Engineer: The target is a nuclear transport factor 2 family protein from Actinomycetes: MPAAGVRRVADQYVTLMRAGRLDALDALMAPDVVRVAPLETGGDPVERRGTAQIVANADRLLADVEINAVDVDPPLLDDDRFAVRFRFDQTHTPTGARSSTTKLSLYTVTDGLISREEVFYYDAPQAVST

The starting antibody Fv is: VH: QVQLQESGPGLVKPSETLSLTCTVSGFSLNSNELHWVRQAPGKGLEWLGVIDYDGDTKYNTPFTSRLTISVDTSKNQFSLKLSSVTAADTAVYYCARQVFGGRLHWGQGTLVTVSS VL: EIVLTQSPDFQSVTPKEKVTITCRASQSVSFGLHWYQQKPDQSPKLLIKHASSLESGIPSRFSGSGSGTDFTLTINSLEAEDAATYYCQQSYTDLRTFGQGTKLEIK

Predicted complex (target, then binder):
């Protein structure tokens, strides 16, 4: 059984992601939110702390990428967490190459805000990793 | 790639309805929002409203009674209708696509003059 | 409605000078603040996204900083082609808004 605040946060998050409103997501994030995204760099899992680092990294990863479409699955809820699978249809702008990237993210909710995201890519990300 | 092209009449008479179309060429984008923004001569940018591909709209408050934004997904076209125009509605009208990440990429703009 | 107030409205500037433009939001927009450059008879061009991220293809003399309510666009070593009108824009809320603009002219 998910806590009531978890359902509200998960539903709002999915709505904003479907709309591509990354800059509005900050309202759902704790100030000290942690994002763990293995394979986004060439080393050990990389933690980013705080919304400023998370946004800067998203802008870096999307610098050479145009998102053609995003499919966001309904959230899977359990206790203080929710999971979302994303499918991105994207074009690498320097080459024009089109590809699909799938990731699963697991979110932890604390006091009604996202406090942690753990990212699991199905395949090594191409345009998202560097 | 994805391009935005505004089209419509350059001249509209006072009290009539201004009608514009924005054609999005390239791939159909599921997560796109399309915005209308205008700029009166010598003035700043004024956000008018937004529509998503599902047809959900949000309008800037002064325009809620006169503005209609609509979408024809089969043609990748977005439309703006502004009723009861006056000379104050003379402006360059832009459509703009919201890029994933919340920022805008703009069409070329089209000047609409309201004059008798 | 979130009101964005830019300062100054107008500035006459000398080439190679460092120029600073500010944008103050009436309430927090977190990092959902973007900067656009507009030259006469052209569409606005994105310079800075999310307060501080430089758009691809924009010269490194442009930089942005701030979060919440206070934001700054900086042009280090101004060039003649930087004469333009600059706008901040917030997309944090459903109702998007623009600052009133800052016009830079070369002396």
């Amino acid at each position: 059984m998910p806590a009531a605040g978890v359902r509200r946060v998960a539903d709002q998050y999915v709505t904003l992601m479907r709309a591509g409103r990354l800059d509005a997501l900050d309202a759902l994030m704790a100030p000290d939110v942690v994002r763990v995204a293995p394979l986004e760099t060439g080393g050990d899992p990389v933690e980013r702390r705080g919304t400023a680092q998370i946004v800067a990294n998203a802008d870096r990863l999307l610098a050479d990428v145009e998102i053609n479409a995003v499919d966001v699955d309904p959230p899977l809820l359990d206790d203080d967490r929710f999971a979302v699978r994303f499918r991105f249809d994207q074009t690498h702008t320097p080459t024009g190459a089109r590809s699909s990237t799938t990731k699963l993210s697991l979110y932890t909710v604390t006091d009604g805000l996202i406090s942690r995201e753990e990212v699991f890519y199905y395949d090594a990300p191409q345009a998202v990793s560097t | 790639q994805v391009q935005l092209q505004e089209s419509g009449p350059g001249l509209v008479k006072p009290s009539e309805t201004l009608s514009l179309t924005c054609t999005v060429s390239g791939f159909s984008l599921n997560s796109n929002e399309l915005h209308w923004v205008r700029q009166a001569p010598g003035k700043g940018l004024e956000w008018l409203g937004v529509i998503d591909y599902d047809g959900d709209t949000k309008y800037n408050t002064p325009f809620t009674s006169r503005l209609t934004i609509s979408v024809d997904t089969s043609k990748n076209q977005f439309s703006l209708k502004l009723s009861s125009v006056t000379a104050a509605d003379t402006a360059v009208y832009y459509c703009a696509r919201q890029v994933f990440g919340g920022r805008l990429h703009w069409g070329q703009g089209t000047l609409v003059t309201v004059s008798s | 409605e979130i009101v964005l107030t830019q300062s100054p409205d107008f500035q006459s500037v000398t080439p190679k000078e460092k120029v600073t433009i500010t944008c103050r939001a009436s309430q927090s927009v977190s990092f959902g603040l973007h900067w656009y450059q507009q030259k006469p008879d052209q569409s606005p061009k994105l310079l800075i996204k999310h307060a501080s991220s430089l758009e691809s293809g924009i010269p490194s003399r442009f930089s942005g900083s701030g979060s919440g309510t206070d934001f700054t666009l900086t042009i280090n070593s101004l060039e003649a082609e930087d004469a333009a009108t600059y706008y901040c824009q917030q997309s944090y809320t459903d109702l998007r808004t623009f600052g009133q603009g800052t016009k830079l002219e070369i002396k």

Where do they meet?

Analyst: All structures and outcomes here come from computation, not experiment. Numbering is sequential along each chain; HC and LC mark the antibody's heavy and light chains, and unmarked residues are the target's.

HC Phe100 rests against Met17, Gly20, Leu22, Ile67, Val70 and Phe88, a largely hydrophobic patch. HC Gly101 and HC Gly102 form backbone hydrogen bonds with Gly20, and HC Arg97 pairs with Glu66. The light chain meets the charged Arg21, Asp23, Asp26 and Asp59.

Engineer: Would you keep or drop a candidate with HC p.Gln98Asn and LC p.Arg96Leu?

Analyst: Drop it; predicted binding suffers greatly. HC Gln98 only grazes Ala19, Gly20 and Arg21, while LC Arg96 lies against Arg21 despite their like charges. Removing that repulsion sounds helpful, but the candidate has no reliable pose, so contacts cannot explain the loss.

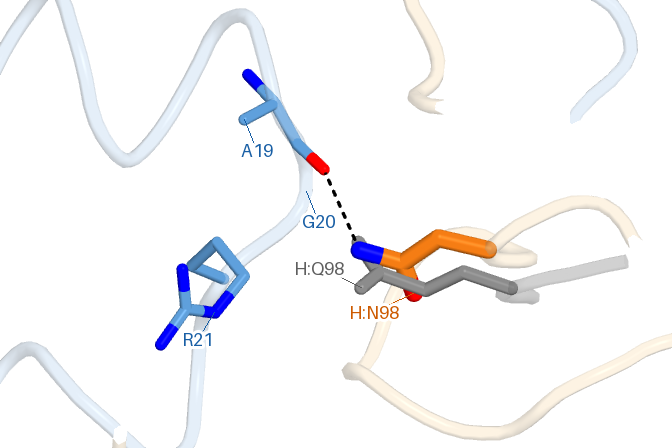
HC p.Gln98Asn beside Ala19, Gly20 and Arg21, with the old side chain gray, the new one orange and target residues blue. Throughout, dashed lines are the polar contacts of just the one model drawn; the text counts only contacts that most of the models share.

Engineer: Is combining HC p.Glu33Trp, HC p.Gln98Phe and LC p.His50Lys favourable?

Analyst: No, it is predicted to be highly unfavourable. Both heavy-chain changes put bulky rings where contact is marginal, and the replaced LC His50 touches Val55 and hydrogen-bonds to Asp59. The new arrangement is too uncertain to interpret.

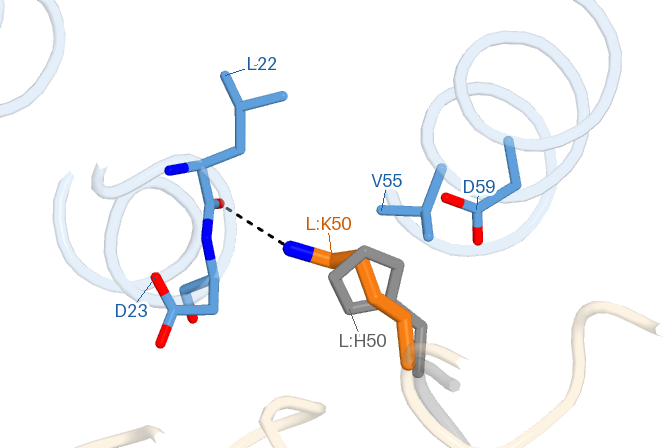
LC p.His50Lys with Leu22, Asp23, Val55 and Asp59.

Engineer: Is LC p.Gly32Arg a stronger or weaker binder than the best design so far?

Analyst: Much weaker, by prediction, so the starting design stays. LC Gly32 sits just within reach of Asp23. Arginine could in principle pair with that acid, but no dependable complex emerges. There may be no room for a long side chain.

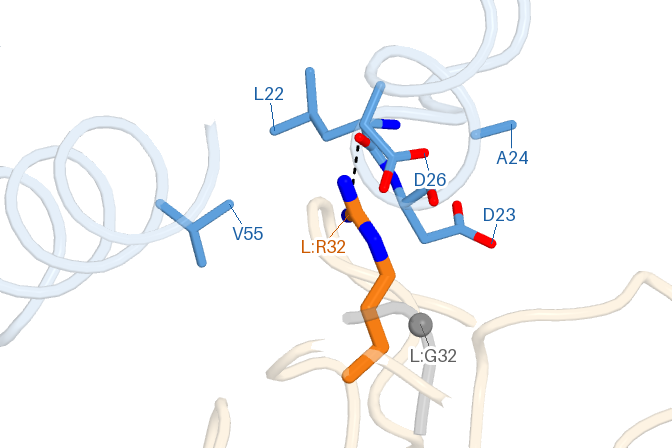
LC p.Gly32Arg with Leu22, Asp23, Ala24, Asp26 and Val55.

Engineer: Do HC p.Val99Arg, HC p.Arg103Asn and LC p.Phe31Arg make a better or worse binder?

Analyst: A better one in the model, and all three carry forward. HC Arg99 forms a salt bridge with Glu66, where valine only brushes Gly20. LC Arg31 trades contact with Ala52 for Val55 and a salt bridge to Asp59. HC position 103 has no stable contact either way.

Elsewhere, LC Tyr92 gains Ala24, while some light-chain contacts go, including the LC His34 hydrogen bond to Asp23. Charge pairing plausibly outweighs those losses, though no change is tested alone.

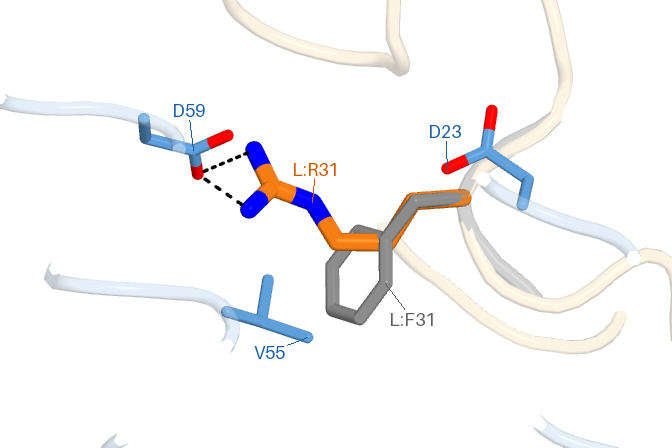
LC p.Phe31Arg near Asp23, Val55 and Asp59, with the old binder superimposed on the new pose.

Engineer: Should I expect HC p.Glu33Gln to leave binding intact or alter it?

Analyst: Expect it to stay about the same. Both side chains lean on Ala19, suggesting that this contact does not need the charge. The best design so far keeps glutamate.

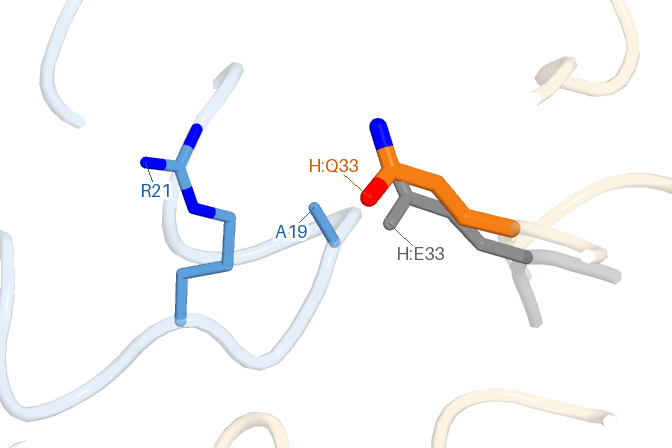
HC p.Glu33Gln beside Ala19 and Arg21.

Engineer: Would you keep HC p.Gly101Ser or drop it?

Analyst: Drop it; computed binding falls sharply. Serine makes only glancing contacts, and both HC positions 101 and 102 lose their backbone bonds to Gly20. New hydrogen bonds from HC Phe100 to Leu22 and LC His50 to Asp59 do not compensate. The loop probably needs glycine's small size or backbone freedom.

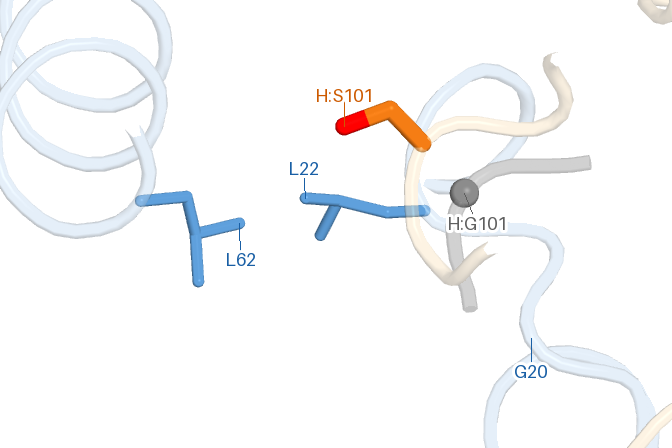
HC p.Gly101Ser with Gly20, Leu22 and Leu62.

Engineer: Is HC p.Phe100Trp with the reversion LC p.Arg31Phe favourable?

Analyst: Yes, the prediction is favourable, and this becomes the best design so far. Tryptophan keeps phenylalanine's contacts, reaches Leu62 and hydrogen-bonds to the Met17 backbone, as its larger ring and NH group allow. LC Phe31 gives up the Asp59 salt bridge but lies against Asp23, Thr51, Ala52 and Val55. LC His50 gains Leu22, Val55 and a bond to Asp59. Fuller packing may explain the gain, but the two changes cannot be separated.

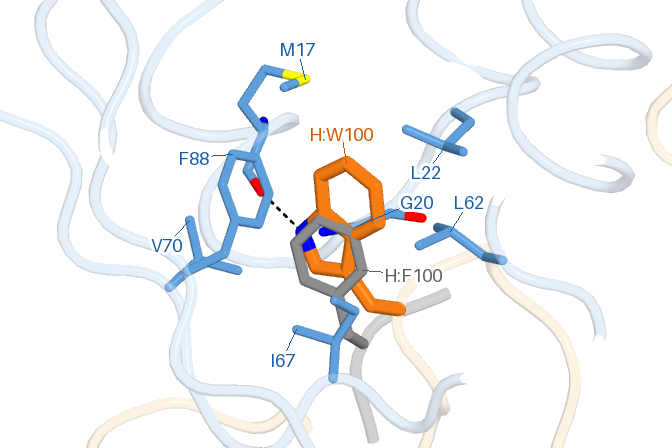
HC p.Phe100Trp among Met17, Gly20, Leu22, Leu62, Ile67, Val70 and Phe88.

Engineer: Is a candidate with HC p.Gly101Arg and LC p.Thr93His stronger or weaker?

Analyst: Far weaker, as modelled. HC Arg101 reaches Leu22 and Leu62 and pairs with Asp59, but gives up the backbone bond to Gly20. LC His93 loses threonine's backbone bond to Arg21, although LC Ser91 gains one. A new salt bridge apparently cannot offset the disruption.

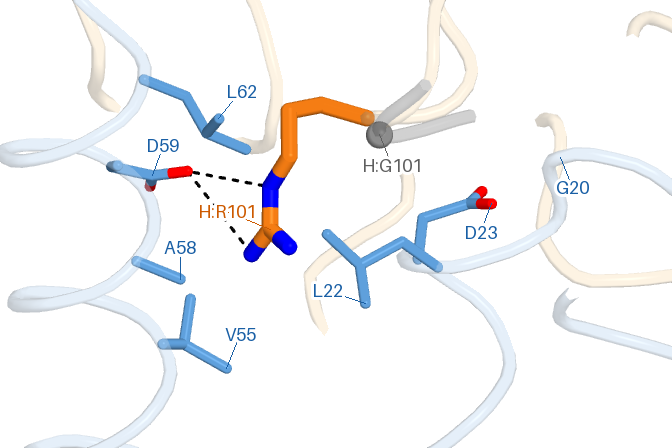
HC p.Gly101Arg with nearby residues including Gly20, Leu22, Asp59 and Leu62.

Engineer: Do HC p.Asn32Gln, HC p.Glu33Thr and LC p.Arg96Ser give a better or worse binder?

Analyst: A much worse predicted binder. HC position 32 keeps its bond to the Asn68 backbone, but HC position 33 loses Ala19. LC Ser96 removes the like charge near Arg21 and makes no lasting contact, while LC Thr93 loses its bond to Arg21. Those losses may matter, though no single change can be blamed.

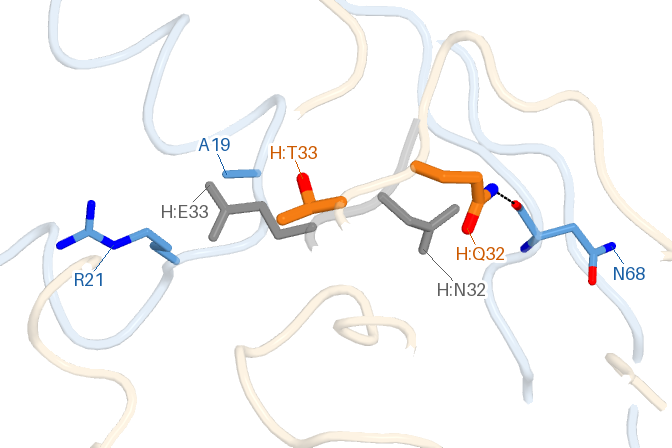
HC p.Asn32Gln and HC p.Glu33Thr with Ala19, Arg21 and Asn68.

Engineer: Should HC p.Gly101Asp with LC p.Tyr92Phe leave binding intact or shift it?

Analyst: Expect a large shift for the worse. HC Asp101 loses the backbone bond to Gly20. LC Phe92 only skims the target, whereas tyrosine contacts Asp23 and Ala24 and makes a backbone bond to Asp23. The HC Arg99 salt bridge also disappears. This fits a need for HC Gly101, though either change could contribute.

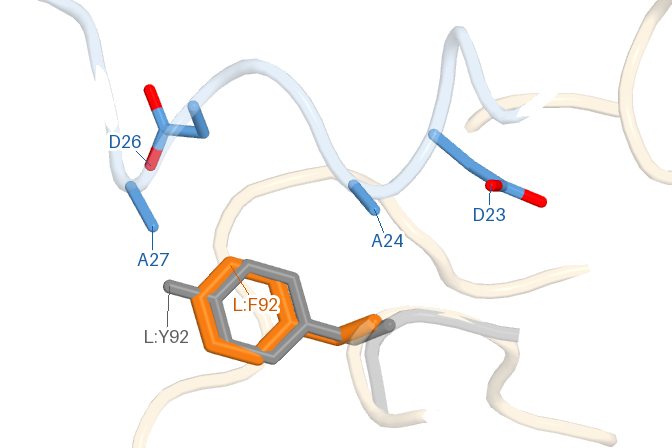
LC p.Tyr92Phe with Asp23, Ala24, Asp26 and Ala27.

Engineer: Keep or drop the combination of HC p.Gln98Asn, LC p.Phe31Tyr and LC p.Ser53Thr?

Analyst: Drop it; modelled binding suffers badly. In the best design so far, HC Gln98 bonds to the Ala19 backbone, LC Phe31 covers the surface around Ala52, and LC Ser53 bonds to Asp59. The changes look conservative, yet leave no trustworthy pose from which to read a cause.

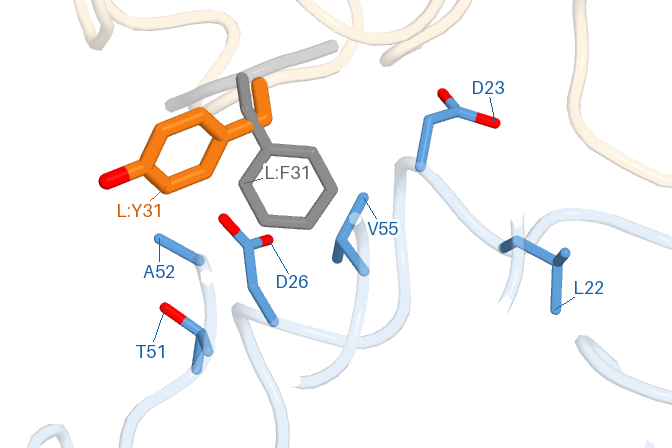
LC p.Phe31Tyr with Leu22, Asp23, Asp26, Thr51, Ala52 and Val55.

Engineer: Is LC p.Ser91Gly a favourable change?

Analyst: Yes, favourable by prediction, and it carries forward. Serine's hydrogen bond to Asp23 gives way to a backbone bond to Arg21. Asp23 now bonds with LC His34 and the HC Gly101 backbone, so removing the side chain may let neighbours settle closer. The gain comes despite HC Trp100 losing its Met17 hydrogen bond and Leu62 contact.

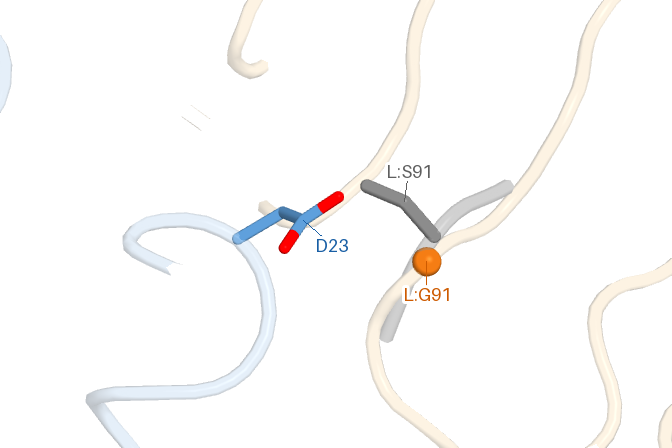
LC p.Ser91Gly beside Asp23.

Engineer: Is LC p.Gly91Met stronger or weaker than that design?

Analyst: Weaker, the model says. Methionine keeps the Arg21 bond and rests on Asp23, and HC Trp100 recovers those contacts. However, Asp23 loses its bond with HC Gly101 and its packing with LC His34, and HC Gln98 loses its Ala19 bond. A side chain here seems to get in the way.

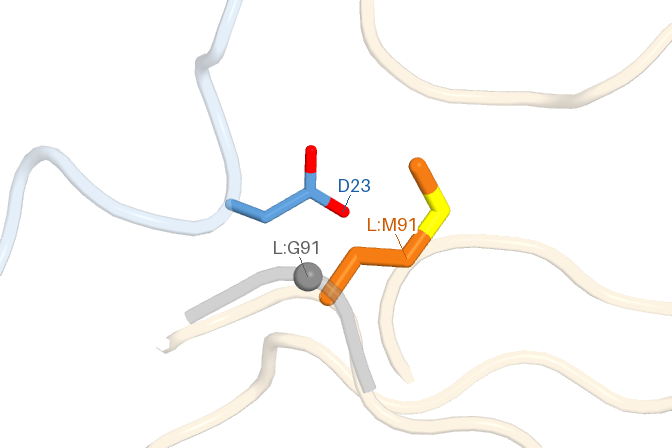
LC p.Gly91Met beside Asp23.

Engineer: Do HC p.Arg99Gly and LC p.Phe31Tyr make the binder better or worse?

Analyst: Worse, as computed. HC Gly99 cannot form the Glu66 salt bridge. LC Tyr31 only grazes Asp26, Thr51 and Ala52, where phenylalanine sits firmly against these and Val55. Either loss could account for the decline.

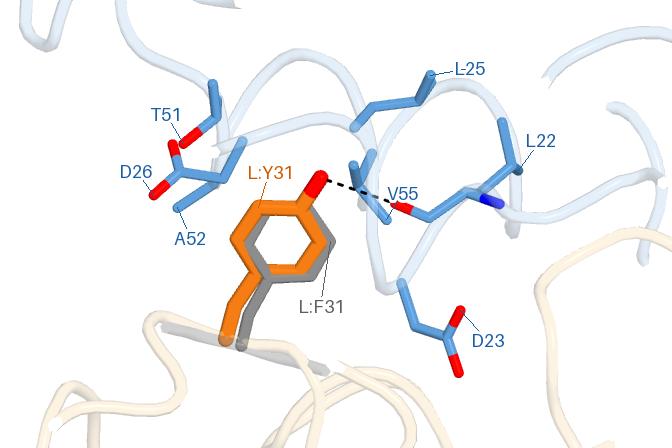
LC p.Phe31Tyr with nearby residues including Asp26, Thr51, Ala52 and Val55.

Engineer: Which design is best overall?

Analyst: The one carrying HC p.Val99Arg, HC p.Phe100Trp, HC p.Arg103Asn and LC p.Ser91Gly. It is predicted to bind far better than the start, with a confidently modelled interface: VH: QVQLQESGPGLVKPSETLSLTCTVSGFSLNSNELHWVRQAPGKGLEWLGVIDYDGDTKYNTPFTSRLTISVDTSKNQFSLKLSSVTAADTAVYYCARQRWGGNLHWGQGTLVTVSS VL: EIVLTQSPDFQSVTPKEKVTITCRASQSVSFGLHWYQQKPDQSPKLLIKHASSLESGIPSRFSGSGSGTDFTLTINSLEAEDAATYYCQQGYTDLRTFGQGTKLEIK

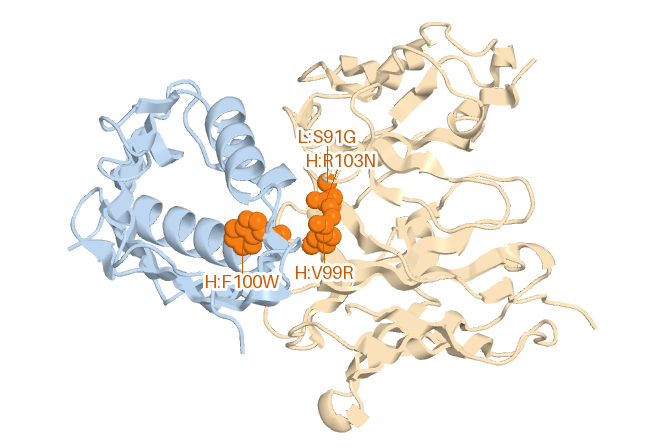
The whole final complex, with the target pale blue, the binder pale orange and side chains differing from the start as orange spheres.

Engineer: What does this target want from a binder?

Analyst: The predictions favour a large aromatic at HC position 100 for the hydrophobic patch, followed by glycines that bond to the Gly20 backbone. They favour arginines at HC positions 97 and 99 facing Glu66, although HC Arg99 and HC Trp100 each arrive alongside other changes.

On the light chain, the favoured design has LC Phe31 against Ala52 and Val55, LC Asp94 paired with Arg21, and LC Gly91 leaving room near Asp23. Polar side chains meet the target's acids: LC Ser30 at Asp26, LC His34 at Asp23, and LC His50 and LC Ser53 at Asp59.

The predictions argue against replacing HC Gly101 or adding bulk at LC positions 32 and 91. Candidates that replace HC Gln98 or LC Arg96, or introduce LC Tyr31, also fare poorly, but that evidence comes only from combined changes.